# Designing a minibinder against a cytochrome c domain

The target is a cytochrome c domain-containing protein, and the binder is a 72-residue miniprotein.

Target sequence: MRFAPLFLLCFGTAFGADSFITKDEYAKLLYENPRGISCAKCHGEKGEGKIIASYKEEGKKRHLETTPIYMLDYARFKKGTQRAKGVMPQYYLTENEIAALYYYLQTINKPKQKEE

Starting binder: GERRVYSRLIMRDTYPATINGKRYTATNEVIETRVEDDEGPYIEYHNPIHLRSADGTEINIDLYGRVYRYRQ

Predicted structure:
Amino acid sequence: MRFAPLFLLCFGTAFGADSFITKDEYAKLLYENPRGISCAKCHGEKGEGKIIASYKEEGKKRHLETTPIYMLDYARFKKGTQRAKGVMPQYYLTENEIAALYYYLQTINKPKQKEE
Amino acid sequence: GERRVYSRLIMRDTYPATINGKRYTATNEVIETRVEDDEGPYIEYHNPIHLRSADGTEINIDLYGRVYRYRQ
Repeated sequence: MRFAPLFLLCFGTAFGADSFITKDEYAKLLYENPRGISCAKCHGEKGEGKIIASYKEEGKKRHLETTPIYMLDYARFKKGTQRAKGVMPQYYLTENEIAALYYYLQTINKPKQKEE
Repeated sequence: GERRVYSRLIMRDTYPATINGKRYTATNEVIETRVEDDEGPYIEYHNPIHLRSADGTEINIDLYGRVYRYRQ
């Protein structure tokens, strides 16, 4: 019912042209901003893991740290993204999004190679 | 033109979480803030995650949201 092509959000779909974004660019952007909160904030820029919190437990300094995820096979990666009830936010990722995230991590962690 | 700035809670979930064999109550929030300035509107997200155990240990994960800038 509120479909007058009006004023408020007429061109909310004008963000970028999908036909001009490469698979590599899409995968990177998704990893960095899947739905407002970056995967990299907890998993590192390349999925290498990082300390995500520092706290004290009975006076002792402790760290909460994620482990690397770039070496997981697809099945384990997918299961990790679908796990409920950990510290990882619930993103409700689609199959295509999970595949793109996996593709990104595989690609960014390939051994350095020739630049053509 | 007039500016509009709002913050709204997109999600708040409280659930049990187990980390290294220890149980916590986790509160996970996503807060969306919409800002309009002279360059146009943009959106920020903040995702605080708070964990508390029965023995009083607290863990705060301080996640910063990504800024989007719309085209008008």

The site on the target includes a stretch from E32 to C42, strands bearing I52, A53, Y55, E57 and L64, and a loop from A84 to Q90. Structures and outcomes here all come from computation, with no assay behind them. Each variant is compared with the incumbent, the best design so far.

## Y45N and I59L

Binder Y45 rests on target G36, and binder I59 on target Y55. How does this pair rate for binding?

Harmful, by prediction, and the complex cannot be modelled reliably. Asparagine may cover glycine's exposed backbone less well than a ring does, though either substitution could be responsible.

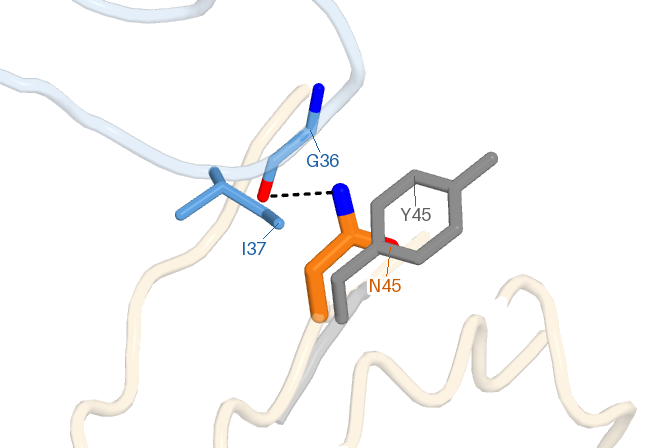
Y45N near target G36 and I37, with the old side chain gray, the new one orange and target residues blue. Only one of the repeated predictions is pictured each time, with dashes for its possible hydrogen bonds; only those that persist from model to model count as bonds in the text.

## Y15L and I61F

Binder Y15 lies against target K85 and hydrogen-bonds to the G86 backbone, while binder I61 meets target I52 and V87. In which direction do these substitutions push binding?

Nowhere much, as modelled. L15 keeps K85 but loses the hydrogen bond, and F61 meets target I52, A53 and L64. The binder shifts, its N20 and N28 gaining hydrogen bonds that may offset the loss.

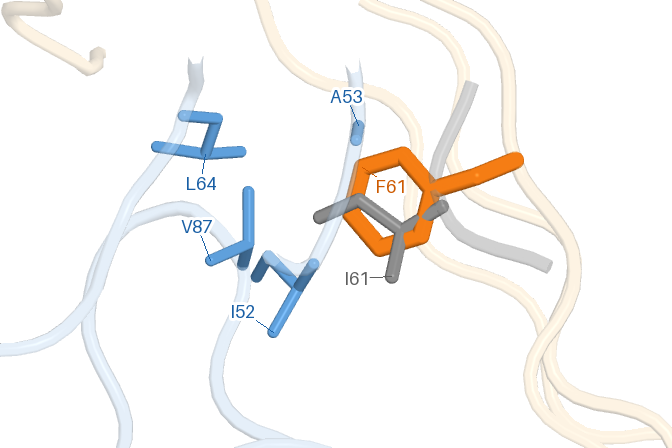
I61F with target I52, A53, L64 and V87.

## I59L and Y64F

Binder I59 touches target Y55, and binder Y64 only grazes target I37 and K41. Is this a gain-of-affinity pair?

No, predicted affinity falls. Both replacements keep those contacts, but the binder moves and its T57 leaves target Y55 and E57. Contacts also form elsewhere, so the cause is unclear.

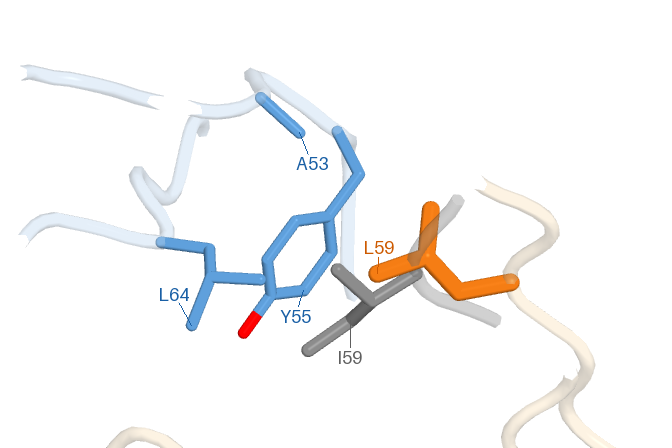
I59L with target A53, Y55 and L64.

## K22N and Y70I

Binder K22 forms a salt bridge with target E57, while binder Y70 has no lasting target contact. How do these substitutions rate?

Likely harmful, the prediction says. The pose changes and I70 also lacks a stable contact. N22 still hydrogen-bonds to E57, but a neutral amide may suit that carboxylate less than a positive charge does.

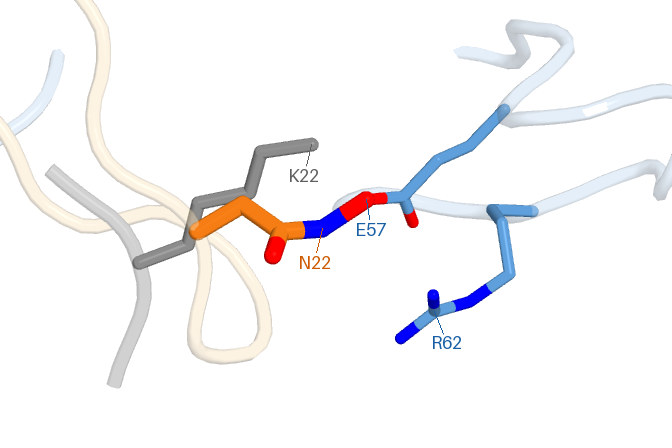
K22N with target E57 and R62.

## Y64E and R66K

Binder Y64 brushes target I37 and K41. Binder R66 touches target E32 and makes a backbone hydrogen bond with G36. Which way does this variant move binding?

Predicted binding stays about level. In a shifted pose, E64 skims target K41 and K66 has no persistent partner, suggesting that R66's contacts are dispensable.

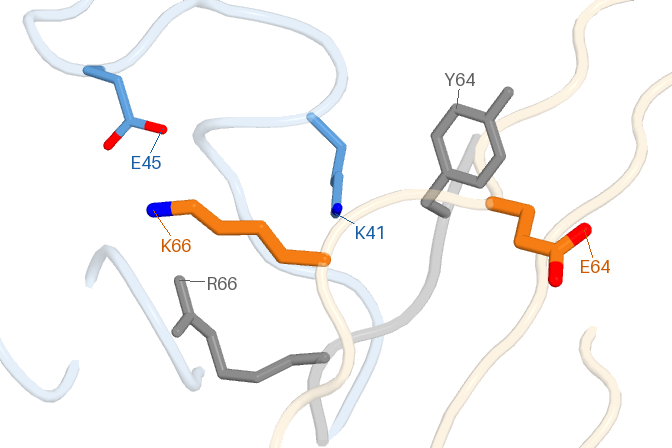
R66K and Y64E with target K41 and E45, the old binder laid onto the new pose.

## Y45S and I61F

Binder Y45 covers target G36, and binder I61 touches target I52 and V87. Does this pair raise affinity?

No, computed affinity drops, and the binder's placement becomes uncertain. I61F is tolerated alongside Y15L, so suspicion falls on losing the ring at position 45.

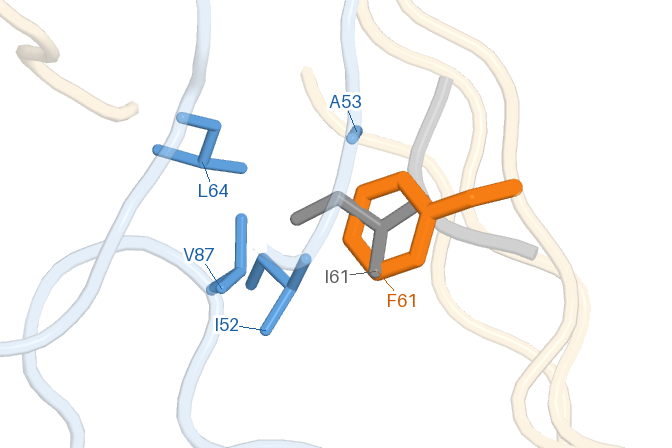
I61F beside target I52, A53, L64 and V87.

## Y15R and I61E

Binder Y15 contacts target K85 and the G86 backbone, while binder I61 sits against target I52 and V87. How does this variant rate?

Strongly beneficial, by prediction: it becomes the incumbent, and both substitutions carry forward. R15 hydrogen-bonds to the backbone of target G86 and M88, and E61 rests on target A53. As the binder resettles, its M11 reaches target P89 and its N20 bonds to target Y55 and the H63 backbone.

Arginine's long reach and hydrogen-bond donors plausibly suit a loop with exposed carbonyls, but neither substitution can be credited alone.

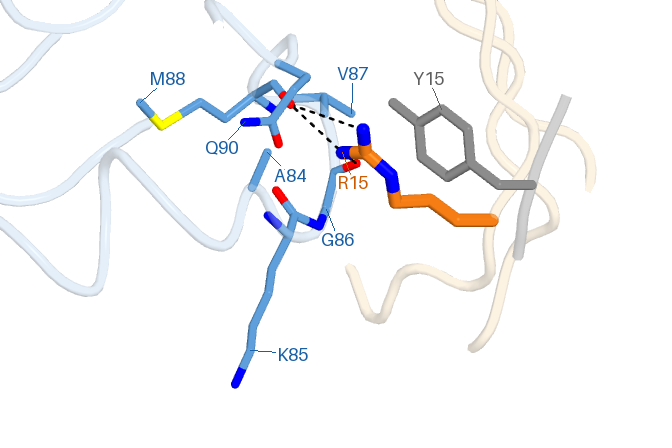
Y15R with target A84, K85, G86, V87, M88 and Q90.

## L51A and L63F

Binder L51 touches target V87, and binder L63 now lies against target I37 and I52. Where do these substitutions take binding?

Downward, in the prediction. A51 loses V87, and F63 trades I37 for target C42. Binder V30 and Y45 also lose contacts. Alanine is probably too short, and the larger ring may disturb neighboring packing.

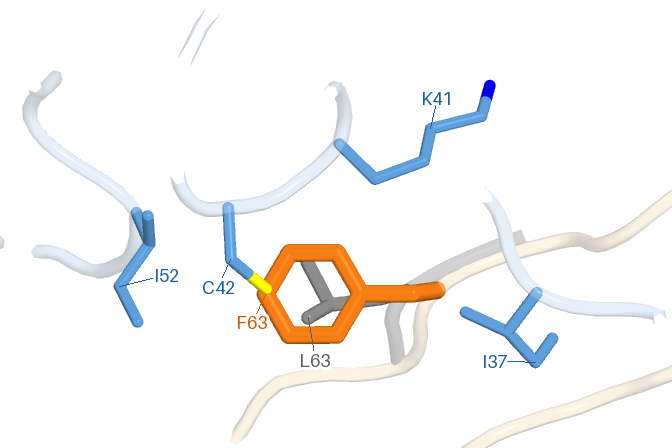
L63F with target I37, K41, C42 and I52.

## K22H and Y68N

Binder K22 pairs with target E57, while binder Y68 now has no regular partner on the target. Is this a gain in affinity?

No, predicted affinity falls sharply, and no dependable complex emerges. Histidine is shorter than lysine and mostly uncharged, so a lost salt bridge would fit the K22N result. Y68N may contribute too.

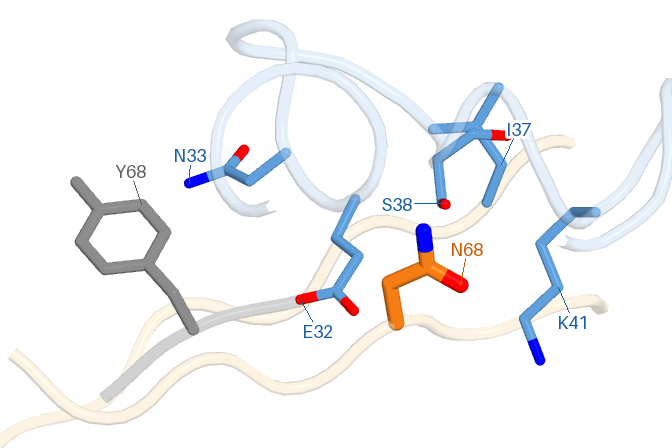
Y68N with target E32, N33, I37, S38 and K41, the variant laid onto the earlier design's pose.

## Y45T and N47S

Binder Y45 now spans target R35, G36 and I37, and binder N47 also touches I37. How does this pair rate?

Very harmful, as computed, leaving the binding position unresolved. Every small polar replacement for Y45 accompanies this result, which suggests that its broad ring matters, although none is tested alone.

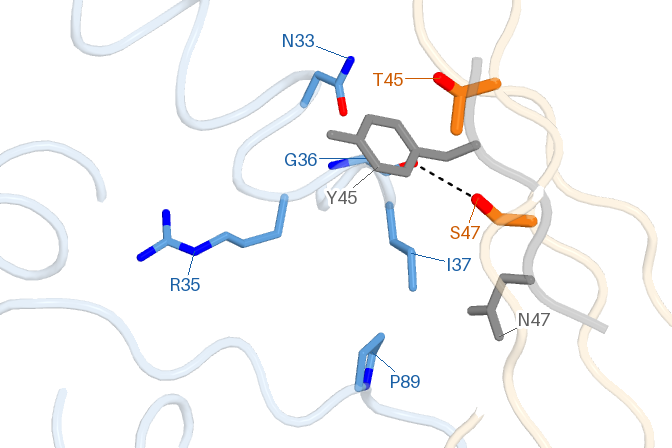
Y45T and N47S with target N33, R35, G36, I37 and P89.

## M11L and E61Q

Binder M11 lies on target P89 and Q90, and binder E61 on target A53. In which direction does this variant push binding?

Modelled binding holds roughly steady. Both replacements keep those contacts, and Q61 adds a hydrogen bond to the target's I52 backbone. The negative charge at position 61 therefore seems unnecessary.

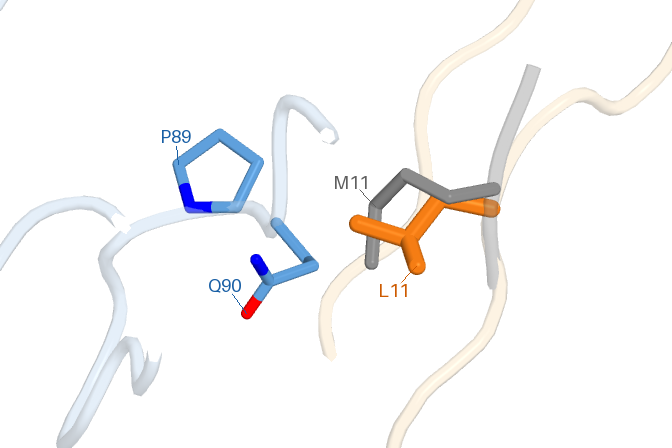
M11L with target P89 and Q90.

## Y24F and N28Q

Binder Y24 just reaches target Y55, and binder N28 hydrogen-bonds to the target's V87 backbone. Does affinity improve?

No, predicted affinity is about the same. F24 remains at the fringe, while the longer Q28 keeps the bond and leans on target V87 and P89. Binder T57 loses target E57 as binder K22 adds packing there, so the changes may balance.

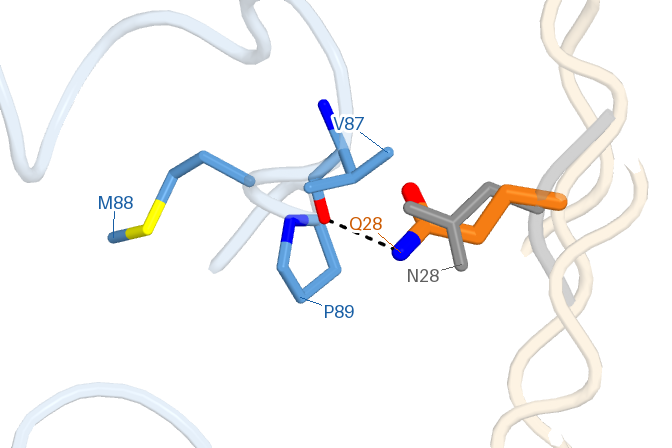
N28Q with target V87, M88 and P89.

## N28Q and R71W

Binder N28 bonds to the target's V87 backbone, and binder R71 forms a salt bridge with target D18. How do these substitutions rate?

Beneficial, by prediction, and both carry forward in the new incumbent. Q28 keeps the bond and adds packing against V87, while W71 gives up the salt bridge and finds no stable partner. Since N28Q brings no gain alongside Y24F, these contacts do not fully explain the improvement.

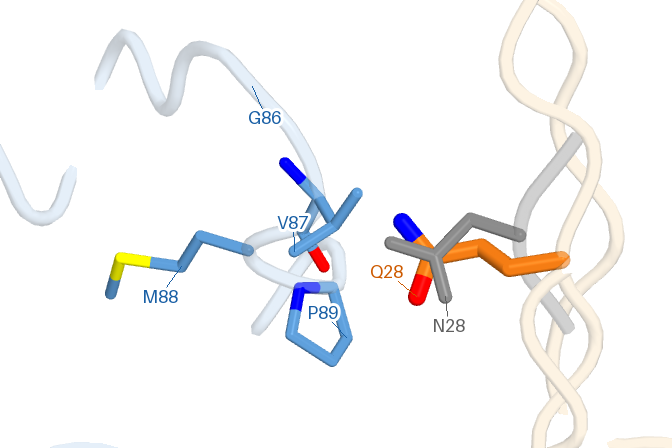
N28Q with target G86, V87, M88 and P89.

## D13N and I59F

Binder D13 has no consistent target contact, while binder I59 nestles against target Y55 and L64. Which way does binding go?

Steeply downward, as predicted, with no trustworthy placement. Phenylalanine may crowd a space that fits isoleucine, and the I59L variants also fare worse. An effect of D13N cannot be excluded.

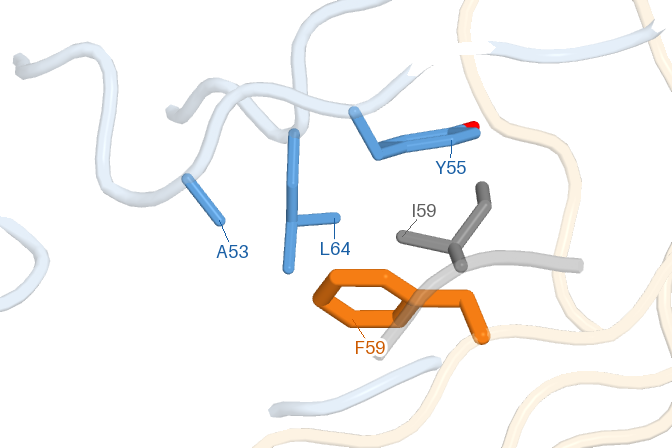
I59F with target A53, Y55 and L64.

## I10P and E61D

Binder I10 sits in a strand without a lasting target contact, and binder E61 touches target I52 and A53. Is this a gain-of-affinity variant?

No, computed affinity plunges and the pose is uncertain. Proline lacks the backbone NH used in strand pairing and may distort the binder. Aspartate's shorter reach could add to the damage.

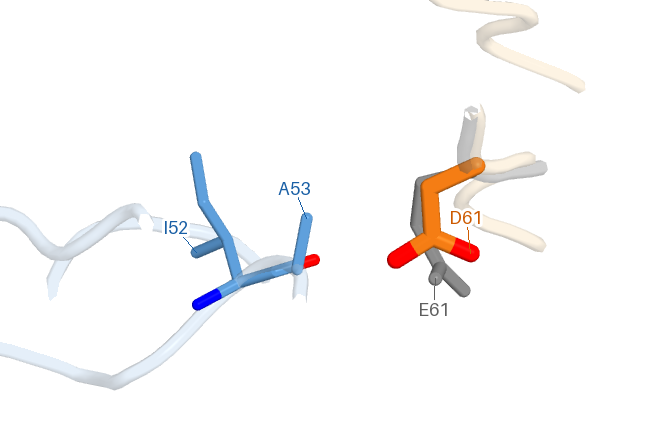
E61D with target I52 and A53.

## R15Y and N20P

Binder R15 hydrogen-bonds to the backbone of target G86 and M88, and binder N20 to target Y55 and the H63 backbone. How does this pair rate?

Severely harmful, in the prediction, and the complex cannot be placed with confidence. Proline cannot reproduce asparagine's hydrogen bonding, and tyrosine probably cannot bridge the loop as arginine does. The starting design binds in the model with Y15, so N20P may be the greater problem.

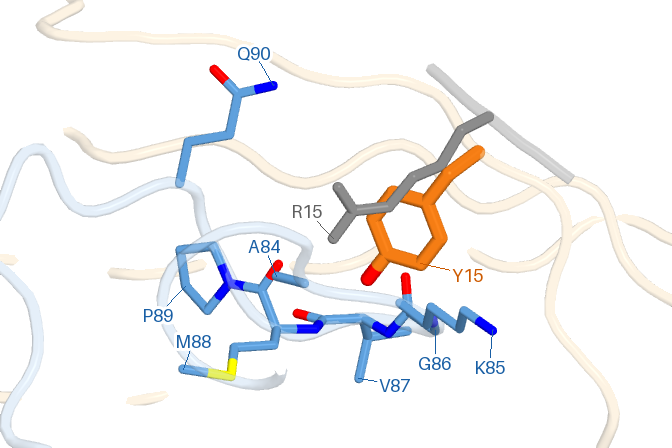
R15Y with target A84 through Q90, the variant laid onto the earlier design's pose.

## What this target wants from a binder

The best design carries Y15R, N28Q, I61E and R71W. Its predicted binding is far better than the starting design's, with a confidently modelled interface.

Final binder: GERRVYSRLIMRDTRPATINGKRYTATQEVIETRVEDDEGPYIEYHNPIHLRSADGTEINEDLYGRVYRYWQ

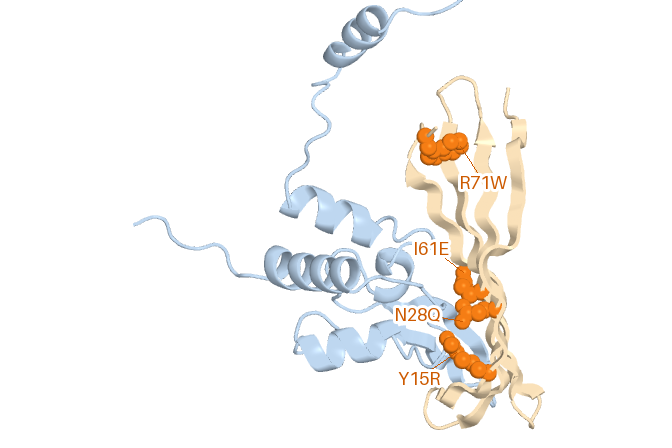
The final complex, with the target pale blue, the binder pale orange and side chains that differ from the start as orange spheres.

Because substitutions come in pairs, preferences at single positions are inferences. Along the target's G86 to P89 loop, the predictions favor backbone hydrogen bonds from arginine at binder position 15 and an amide at 28. Nonpolar binder residues M11, V30, I49 and L51 cover target V87 and P89, with leucine also tolerated at 11.

At the target's strands, they favor binder N20 for hydrogen bonding, I59 against target Y55 and L64, and a positive K22 opposite target E57. Glutamate or glutamine serves at binder position 61. Around target G36 and I37, they favor keeping binder Y45, N47 and L63.

The predictions argue against small polar residues at binder position 45, losing the charge at 22, shortening 51 or 61, bulky rings at 59 or 63, and proline at 10 or 20.